The binder covers a surface of helices and loops on a DUF7674 family protein from Microbulbifer, where aromatic and aliphatic side chains lie among acidic and polar ones. All structures and effects on binding are computed, not measured.

Target sequence: MDLDTFCRKIKETYPEISAKTDKVYDDYWNRLVQMEFSSYAWFESLANTLNSEMKKKVVADNYQALFKTISKEYELGESGVMNAIDVAFVENLFWQVQCDDAQPYWEVMPDNLKELYVGFHGQEPL

Starting sequence of the 77-residue minibinder: MSEKEEIVREVLELAEELARIRSEMFRAERQGRHDEYSELSELYQEVADEIQEILGENPELFRLAAERFYETLRALR

Backbone model:
């Protein structure tokens, strides 16, 4: 599917984390003026939202299904979806997250997403 | 090149600089280089503020600028 459709699917399927992501997105990009929506920027905000969840020690199992959905669409989606998952979402995961908080989330991440992370950062977030 | 295209190009250059600073901050944090991290964090905020100022004056360009930025990042991989 295309990127905008995938973004809507995530919001419909995972409403709790998506509502948190909408707030992160709005606080950063729509703080002063309403800007035209970007699904790329939203997936970056999803990563930052998950990073915040890690810091709050939210149980990683809550997000296992989300990671599996993203992993599956990385393989099946159009180039825009692949790109957003790689450079907007995975690249930004674990930003400013201590290793102890990252570990449970890394353990539930699918292998293809782990490969993207290590391919960019050169190391695990541990 | 149109005025809007020049604005998008300027935002892209700043966003690429922001991405480079973020990468260096990530490395500094993991290596325990706290003074370098703090200096980079200040630079990061300066660049981020400049991007927000330009986009705040041109909010209709955000989607285009974001699309070009993330597509550029993929092309460099």

The binder has three helices. Helix 1 lies near the target's Trp95 and His121, while helix 3 runs from the target's Met35 loop past Tyr40 to Val87. Substitutions are always in the binder and are made on the running best, initially the starting design.

## Variant 1

The p.Glu67Lys/p.Ala75Ser variant seems, by prediction, to bind about as strongly as the running best. Residue 67 only grazes the target's Tyr40 with either charge, and residue 75 has no lasting contact.

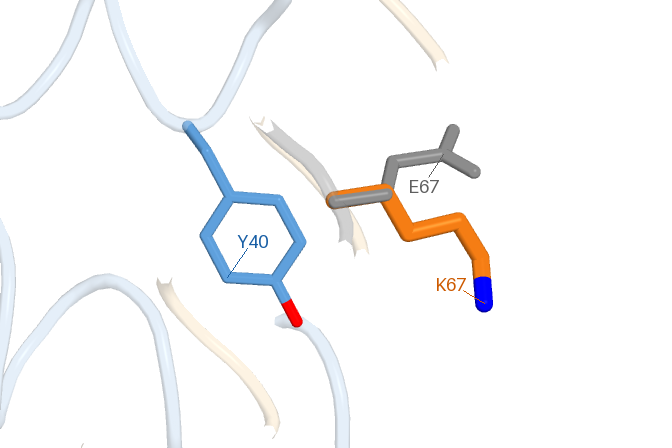
p.Glu67Lys beside target Tyr40, with the old side chain gray, the new one orange and target residues blue. Dashes in these pictures mark polar contacts in a single prediction; some don't hold up in repeat predictions, and the text doesn't count them.

## Variant 2

Change: p.Phe62Gln. Predicted hold on the target: far looser. The phenyl ring sits against the target's Trp29, Met35, Ser38 and Ala41; glutamine keeps only Met35 of these and adds Glu36. A polar amide probably suits this largely hydrophobic pocket poorly.

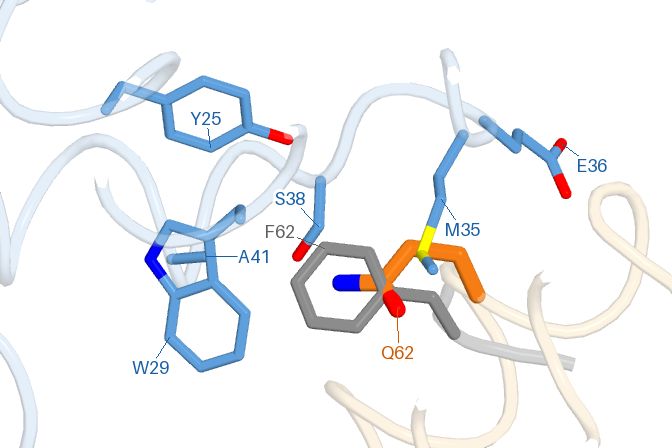
p.Phe62Gln among target Trp29, Met35, Glu36, Ser38 and Ala41.

## Variant 3

The p.Phe62Ala/p.Tyr70Ala variant is expected to bind far less tightly than the running best. Besides the pocket-filling ring, it loses Tyr70, which meets the target's Tyr40, Val87 and Ala88 and hydrogen-bonds to Glu44. No reliable binding arrangement emerges, and the two truncations cannot be judged separately.

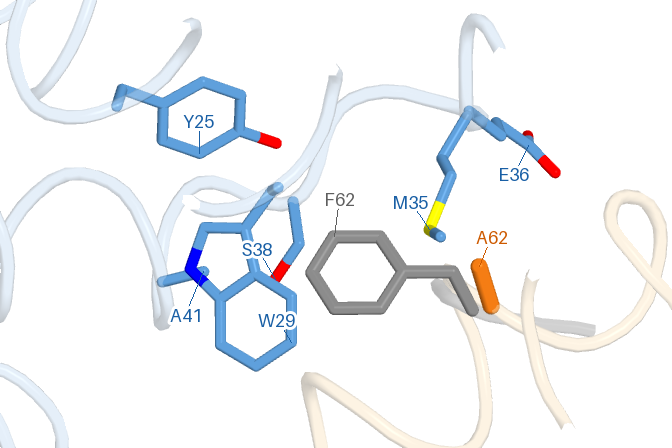
p.Phe62Ala, overlaid on the earlier pose, near target Trp29, Met35 and Ala41.

## Variant 4

The p.Phe26Lys variant appears in the model to bind far more strongly than the running best, and replaces it. Phenylalanine lies against the target's Trp95 and His121, whereas lysine rests on Phe120. The binder's Glu29 takes over Trp95 from Arg22 and Met25, and its Arg30 reaches His121 and hydrogen-bonds to the Phe120 backbone. The gain plausibly comes from this reseating of helix 1.

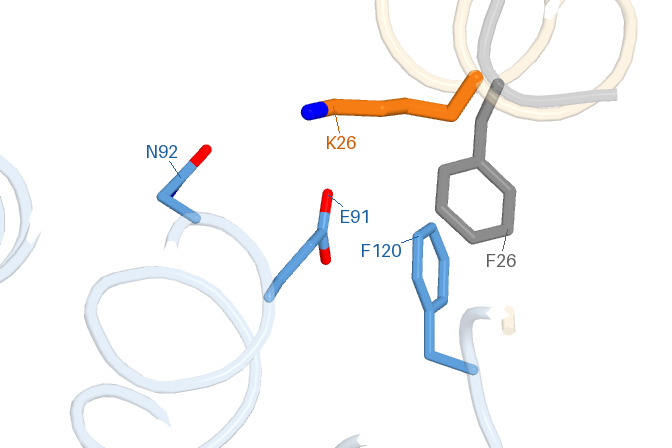
p.Phe26Lys near target Glu91, Asn92 and Phe120, with the old binder overlaid on the new pose.

## Variant 5

Change: p.Tyr37Phe. Predicted hold: neither tighter nor looser. Removing the hydroxyl turns a glancing contact with the target's Trp95 into a fuller one, without evident benefit.

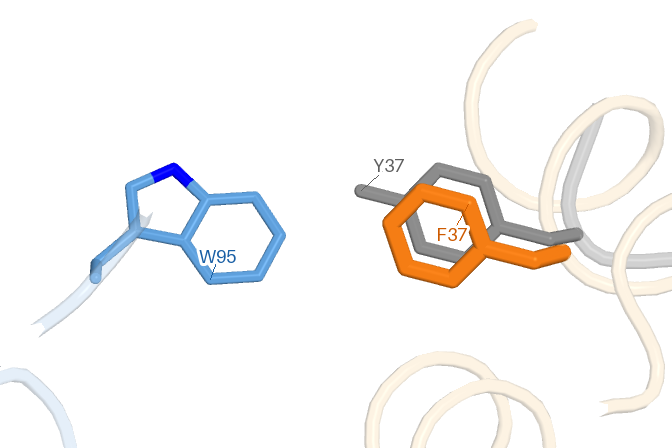
p.Tyr37Phe beside target Trp95.

## Variant 6

The p.Ser23Val/p.Gly56Ile variant is expected to bind about as well as the running best. Residue 23 stays off the target. On helix 2, glycine only skims the target's Val33 and Met35, while isoleucine meets Leu32 and Val33, but this added hydrophobic contact brings no clear gain.

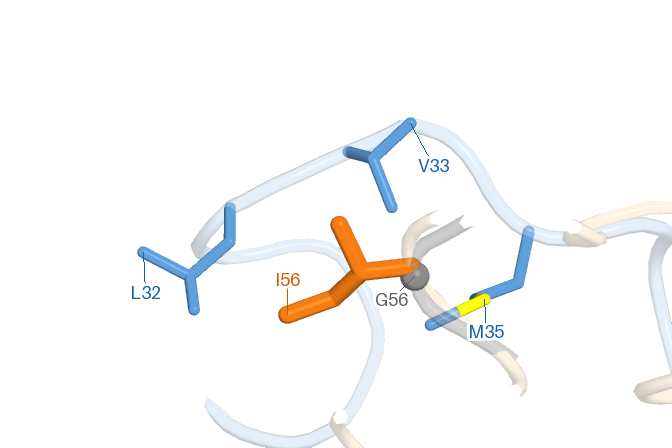
p.Gly56Ile near target Leu32, Val33 and Met35.

## Variant 7

The p.Pro59Arg/p.Leu73Trp variant seems, in the model, to bind less strongly than the running best. Arginine keeps proline's contacts with the target's Val33 and Met35 but loses the backbone hydrogen bond to Glu36. Tryptophan improves on leucine's light touch at Val87 and hydrogen-bonds to Glu91, yet the binder's Lys26 leaves Phe120. Either substitution could be responsible.

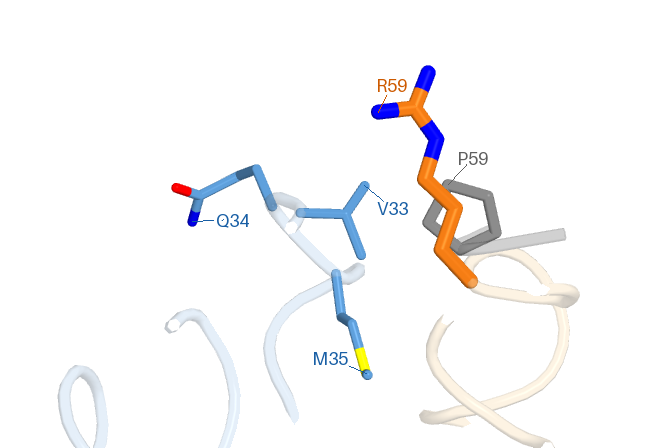
p.Pro59Arg beside target Val33, Gln34 and Met35.

## Variant 8

Change: p.Lys26Asp. Predicted hold: far looser. Aspartate gives up the target's Phe120 and only brushes Trp95 and His121, while the binder's Arg30 loses its hydrogen bond to the Phe120 backbone. A short, negative side chain probably cannot support the seating that lysine allows near the target's acidic Glu91.

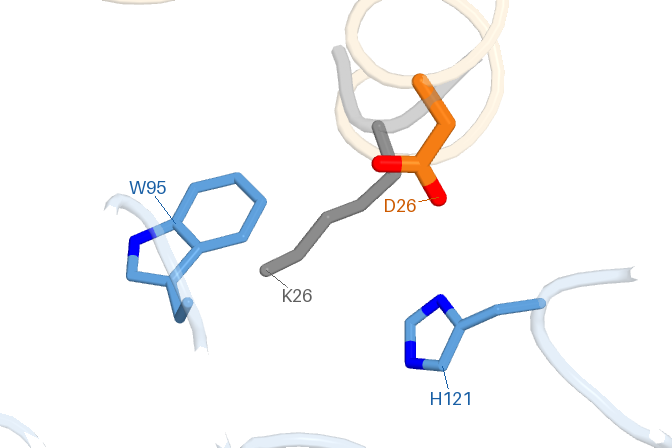
p.Lys26Asp near target Trp95 and His121, with the old binder overlaid on the new pose.

## Variant 9

The p.Arg63Glu variant is expected to bind less tightly than the running best. Arginine forms a salt bridge with the target's Asp4 and lies along Glu36. Glutamate still touches Glu36 but places a negative charge near both, so repulsion likely replaces attraction.

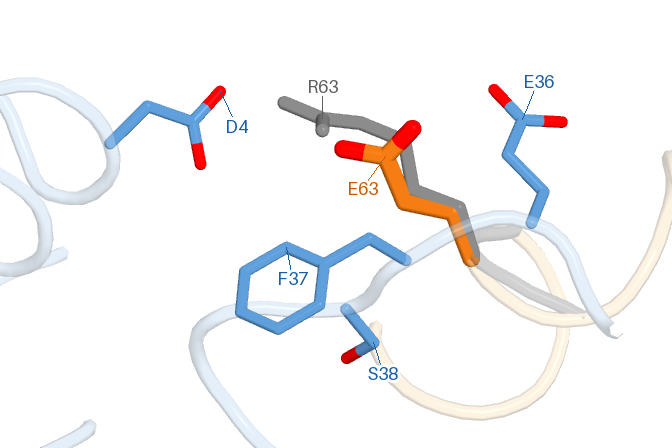
p.Arg63Glu near target Asp4 and Glu36.

## Variant 10

The p.Glu29His/p.Arg74Gly variant appears, by prediction, to bind more strongly than the running best, and both substitutions are carried forward. Histidine keeps glutamate's contact with the target's Trp95, perhaps offering a better partner for the indole ring. Glycine surrenders arginine's salt bridge with Asp86 and most of its contact with Asn83 and Val87. Meanwhile, the binder's Arg77 gains a hydrogen bond to the Asp86 backbone and its Glu71 meets Tyr40. Neither substitution can be credited alone.

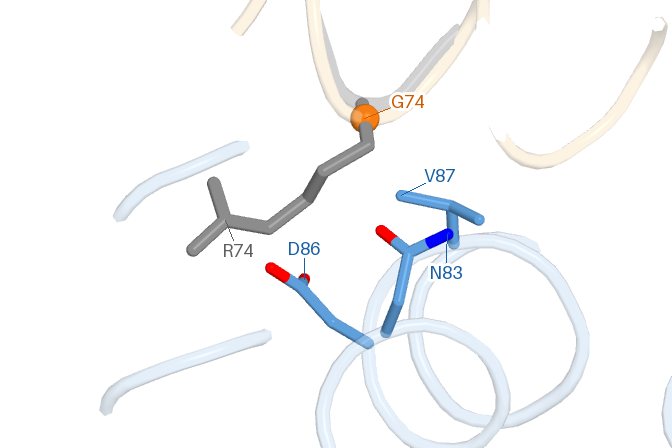
p.Arg74Gly near target Asn83, Asp86 and Val87.

## Variant 11

Change: p.Lys26Phe/p.Arg30Tyr. Predicted hold: about the same. Phenylalanine extends from the target's Phe120 to Glu91, Trp95 and His121. Tyrosine exchanges arginine's hydrogen bond to the Phe120 backbone for one to Tyr117, and meets Trp95, His121 and Gln123. The aromatic pair seems to offer another way to cover this patch.

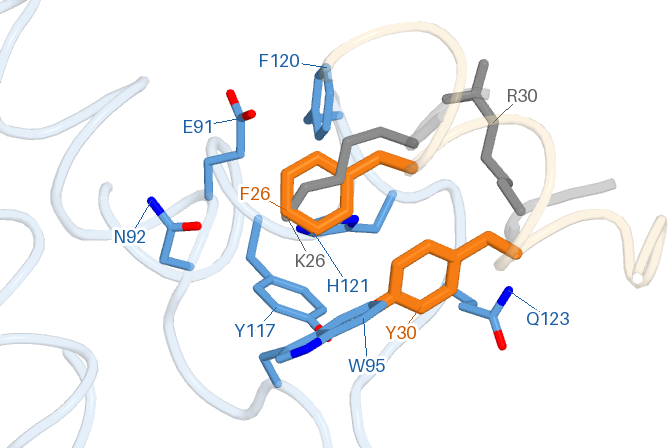
p.Lys26Phe/p.Arg30Tyr among target Glu91, Trp95, Tyr117, Phe120 and His121.

## Variant 12

The p.Lys26Phe/p.Gln31Ala variant is expected to bind less tightly than the running best. Without Tyr30 alongside, phenylalanine meets only the target's His121, and lysine's Phe120 contact is lost. Residue 31 has no stable contact in either form, so position 26 is the likelier cause, consistent with variant 4.

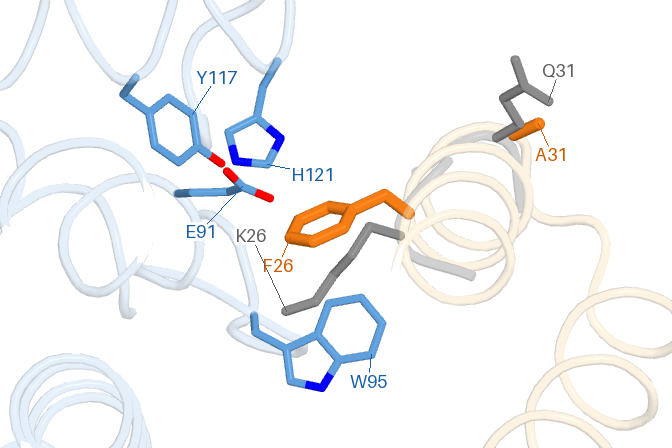
p.Lys26Phe/p.Gln31Ala near target Trp95 and His121, with the old binder overlaid on the new pose.

## Variant 13

The p.Lys26Arg variant seems, in the model, to bind less strongly than the running best. Arginine lies against the target's Trp95 and His121 instead of Phe120, as the original phenylalanine did, and the binder's His29 and Arg30 lose their partners. Positive charge alone is apparently insufficient; lysine's slimmer tip may matter.

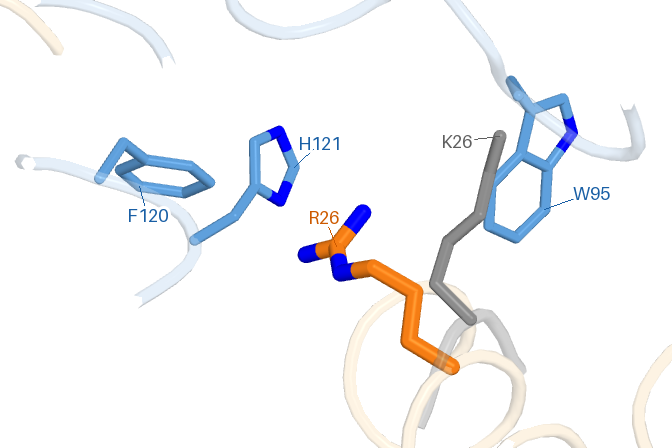
p.Lys26Arg near target Trp95, Phe120 and His121, with the old binder overlaid on the new pose.

## Variant 14

Change: p.Arg22Met. Predicted hold: essentially unchanged. Arginine's salt bridge with the target's Glu44 disappears, and methionine finds no regular partner. A new salt bridge between the binder's Lys26 and the target's Glu91 may compensate.

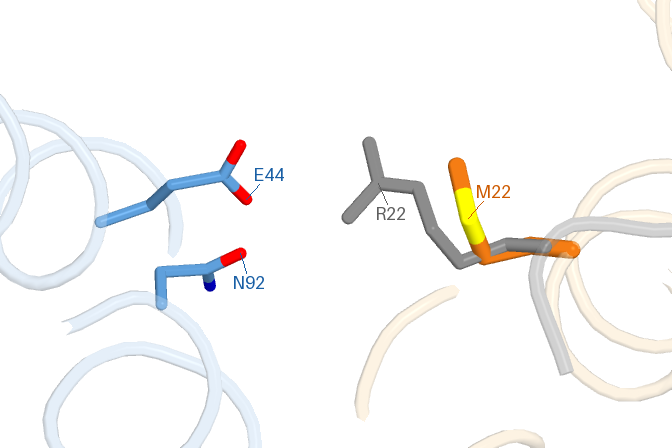
p.Arg22Met near target Glu44 and Asn92.

## Variant 15

The p.Arg22Gly/p.Pro59Glu variant is expected to bind far less tightly than the running best. Glycine loses the salt bridge to the target's Glu44, and glutamate keeps Met35 but loses Val33 and the Glu36 backbone hydrogen bond. The binder shifts on the target. Since variant 14 tolerates losing that bridge, likelier causes are a flexible glycine within helix 1, the replacement of proline, or both.

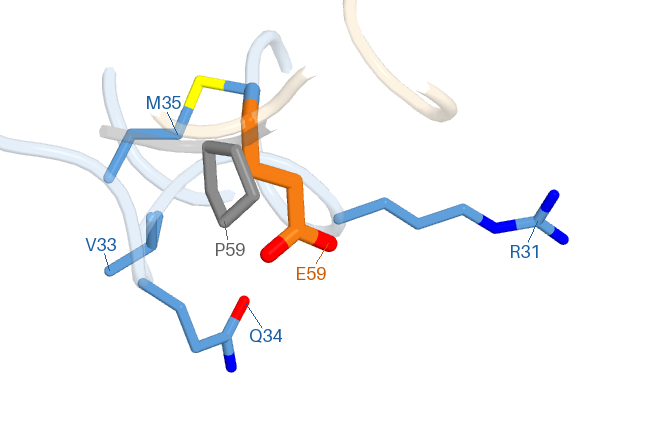
p.Pro59Glu beside target Val33, Gln34 and Met35.

## Variant 16

The p.Arg63Lys/p.Leu64Ala variant appears, by prediction, to bind about as strongly as the running best. Lysine preserves the salt bridge with the target's Asp4 and the contact with Glu36, while residue 64 stays clear of the interface. Together with variant 9, this suggests that charge is what matters at position 63.

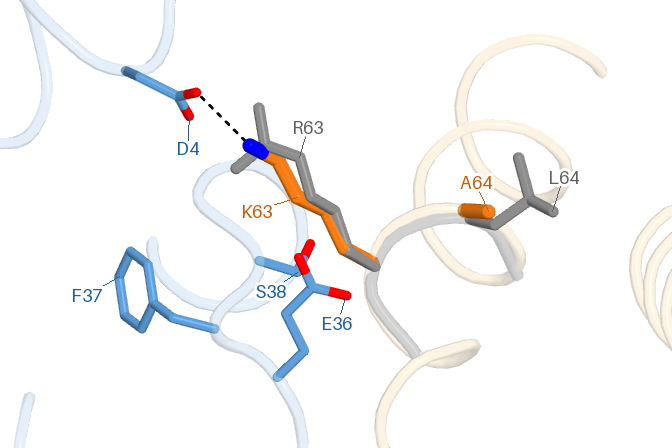
p.Arg63Lys/p.Leu64Ala near target Asp4 and Glu36.

## Variant 17

Change: p.Tyr37Leu/p.Arg77Tyr. Predicted hold: far looser. Leucine drops a marginal contact with the target's Trp95. At the binder's C-terminus, tyrosine still meets Val87 and Phe120 but forfeits arginine's salt bridges with Asp86 and Glu91 and its hydrogen bond to the Asp86 backbone. These losses probably dominate, although neither substitution is tested alone.

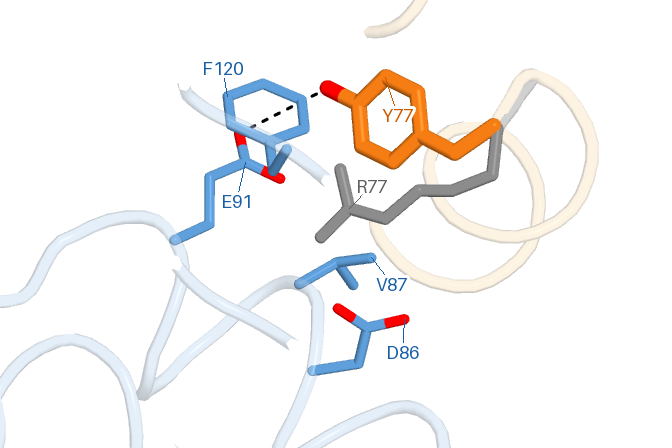
p.Arg77Tyr among target Asp86, Val87, Glu91 and Phe120.

## Variant 18

The p.Glu60Asp/p.Phe62Met variant is expected to bind about as well as the running best. Either acid at position 60 only skims the target's Glu36. Methionine trades Ser38 and Ala41 for Glu36 but, unlike glutamine, retains Trp29 as well as Met35. The pocket seems to need hydrophobic bulk, though not necessarily a ring.

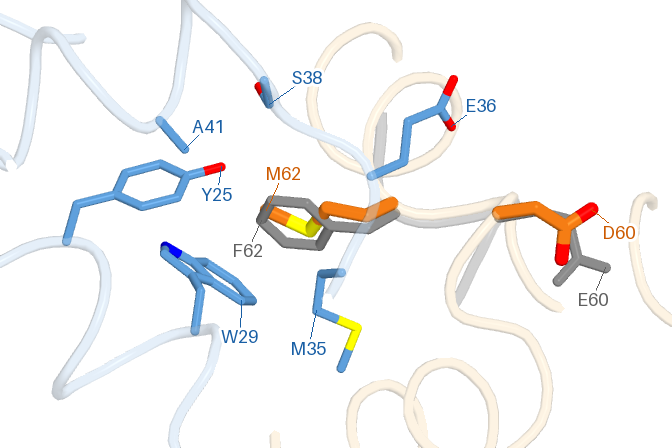
p.Glu60Asp/p.Phe62Met near target Trp29, Met35, Glu36, Ser38 and Ala41.

## Variant 19

The p.Arg30Phe/p.Tyr70Val variant seems, in the model, to bind far less strongly than the running best, and its placement on the target is uncertain. Phenylalanine lacks the group with which arginine hydrogen-bonds to the target's Phe120 backbone. Valine lacks tyrosine's hydroxyl for Glu44 and its reach across Tyr40, Ala41, Val87 and Ala88. Variant 3 also points toward position 70, but neither isolates it.

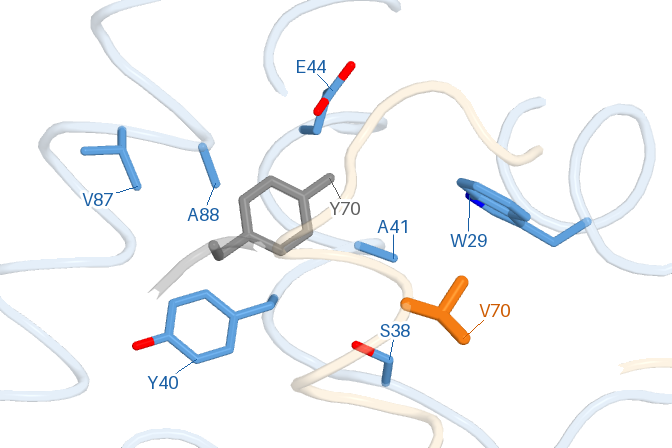
p.Tyr70Val, overlaid on the earlier pose, among target Tyr40, Ala41, Glu44, Val87 and Ala88.

## Final design

The overall best is variant 10, which carries p.Phe26Lys/p.Glu29His/p.Arg74Gly relative to the start. Its interface is modelled with confidence, and it is predicted to bind far more strongly than the starting design.

Final sequence: MSEKEEIVREVLELAEELARIRSEMKRAHRQGRHDEYSELSELYQEVADEIQEILGENPELFRLAAERFYETLGALR

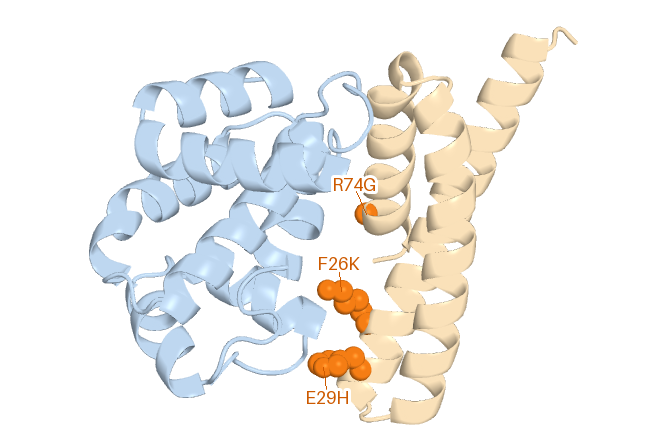
The final complex, with the target pale blue, the binder pale orange and side chains that differ from the start as orange spheres.

## What the target wants

Along helix 3, the predictions favor a large hydrophobic side chain, phenylalanine or methionine, at binder position 62 against the target's Trp29 and Met35. They also favor arginine or lysine at 63 for the target's Asp4. On evidence from paired substitutions only, they support keeping the binder's Pro59 against the Met35 loop, Tyr70 between Tyr40, Glu44 and Val87, and the terminal Arg77 at Asp86 and Glu91.

On helix 1, they favor Lys26 against the target's Phe120, with His29 at Trp95 and Arg30 at the Phe120 backbone. Phe26 with Tyr30 is a comparable alternative. The salt bridges from binder positions 22 and 74 appear dispensable, and extra hydrophobic contact from helix 2 shows no clear benefit.

The predictions disfavor acids at binder positions 26 and 63, arginine at 26, phenylalanine at 26 alongside Arg30, glutamine at 62 and, less certainly, small side chains at 70.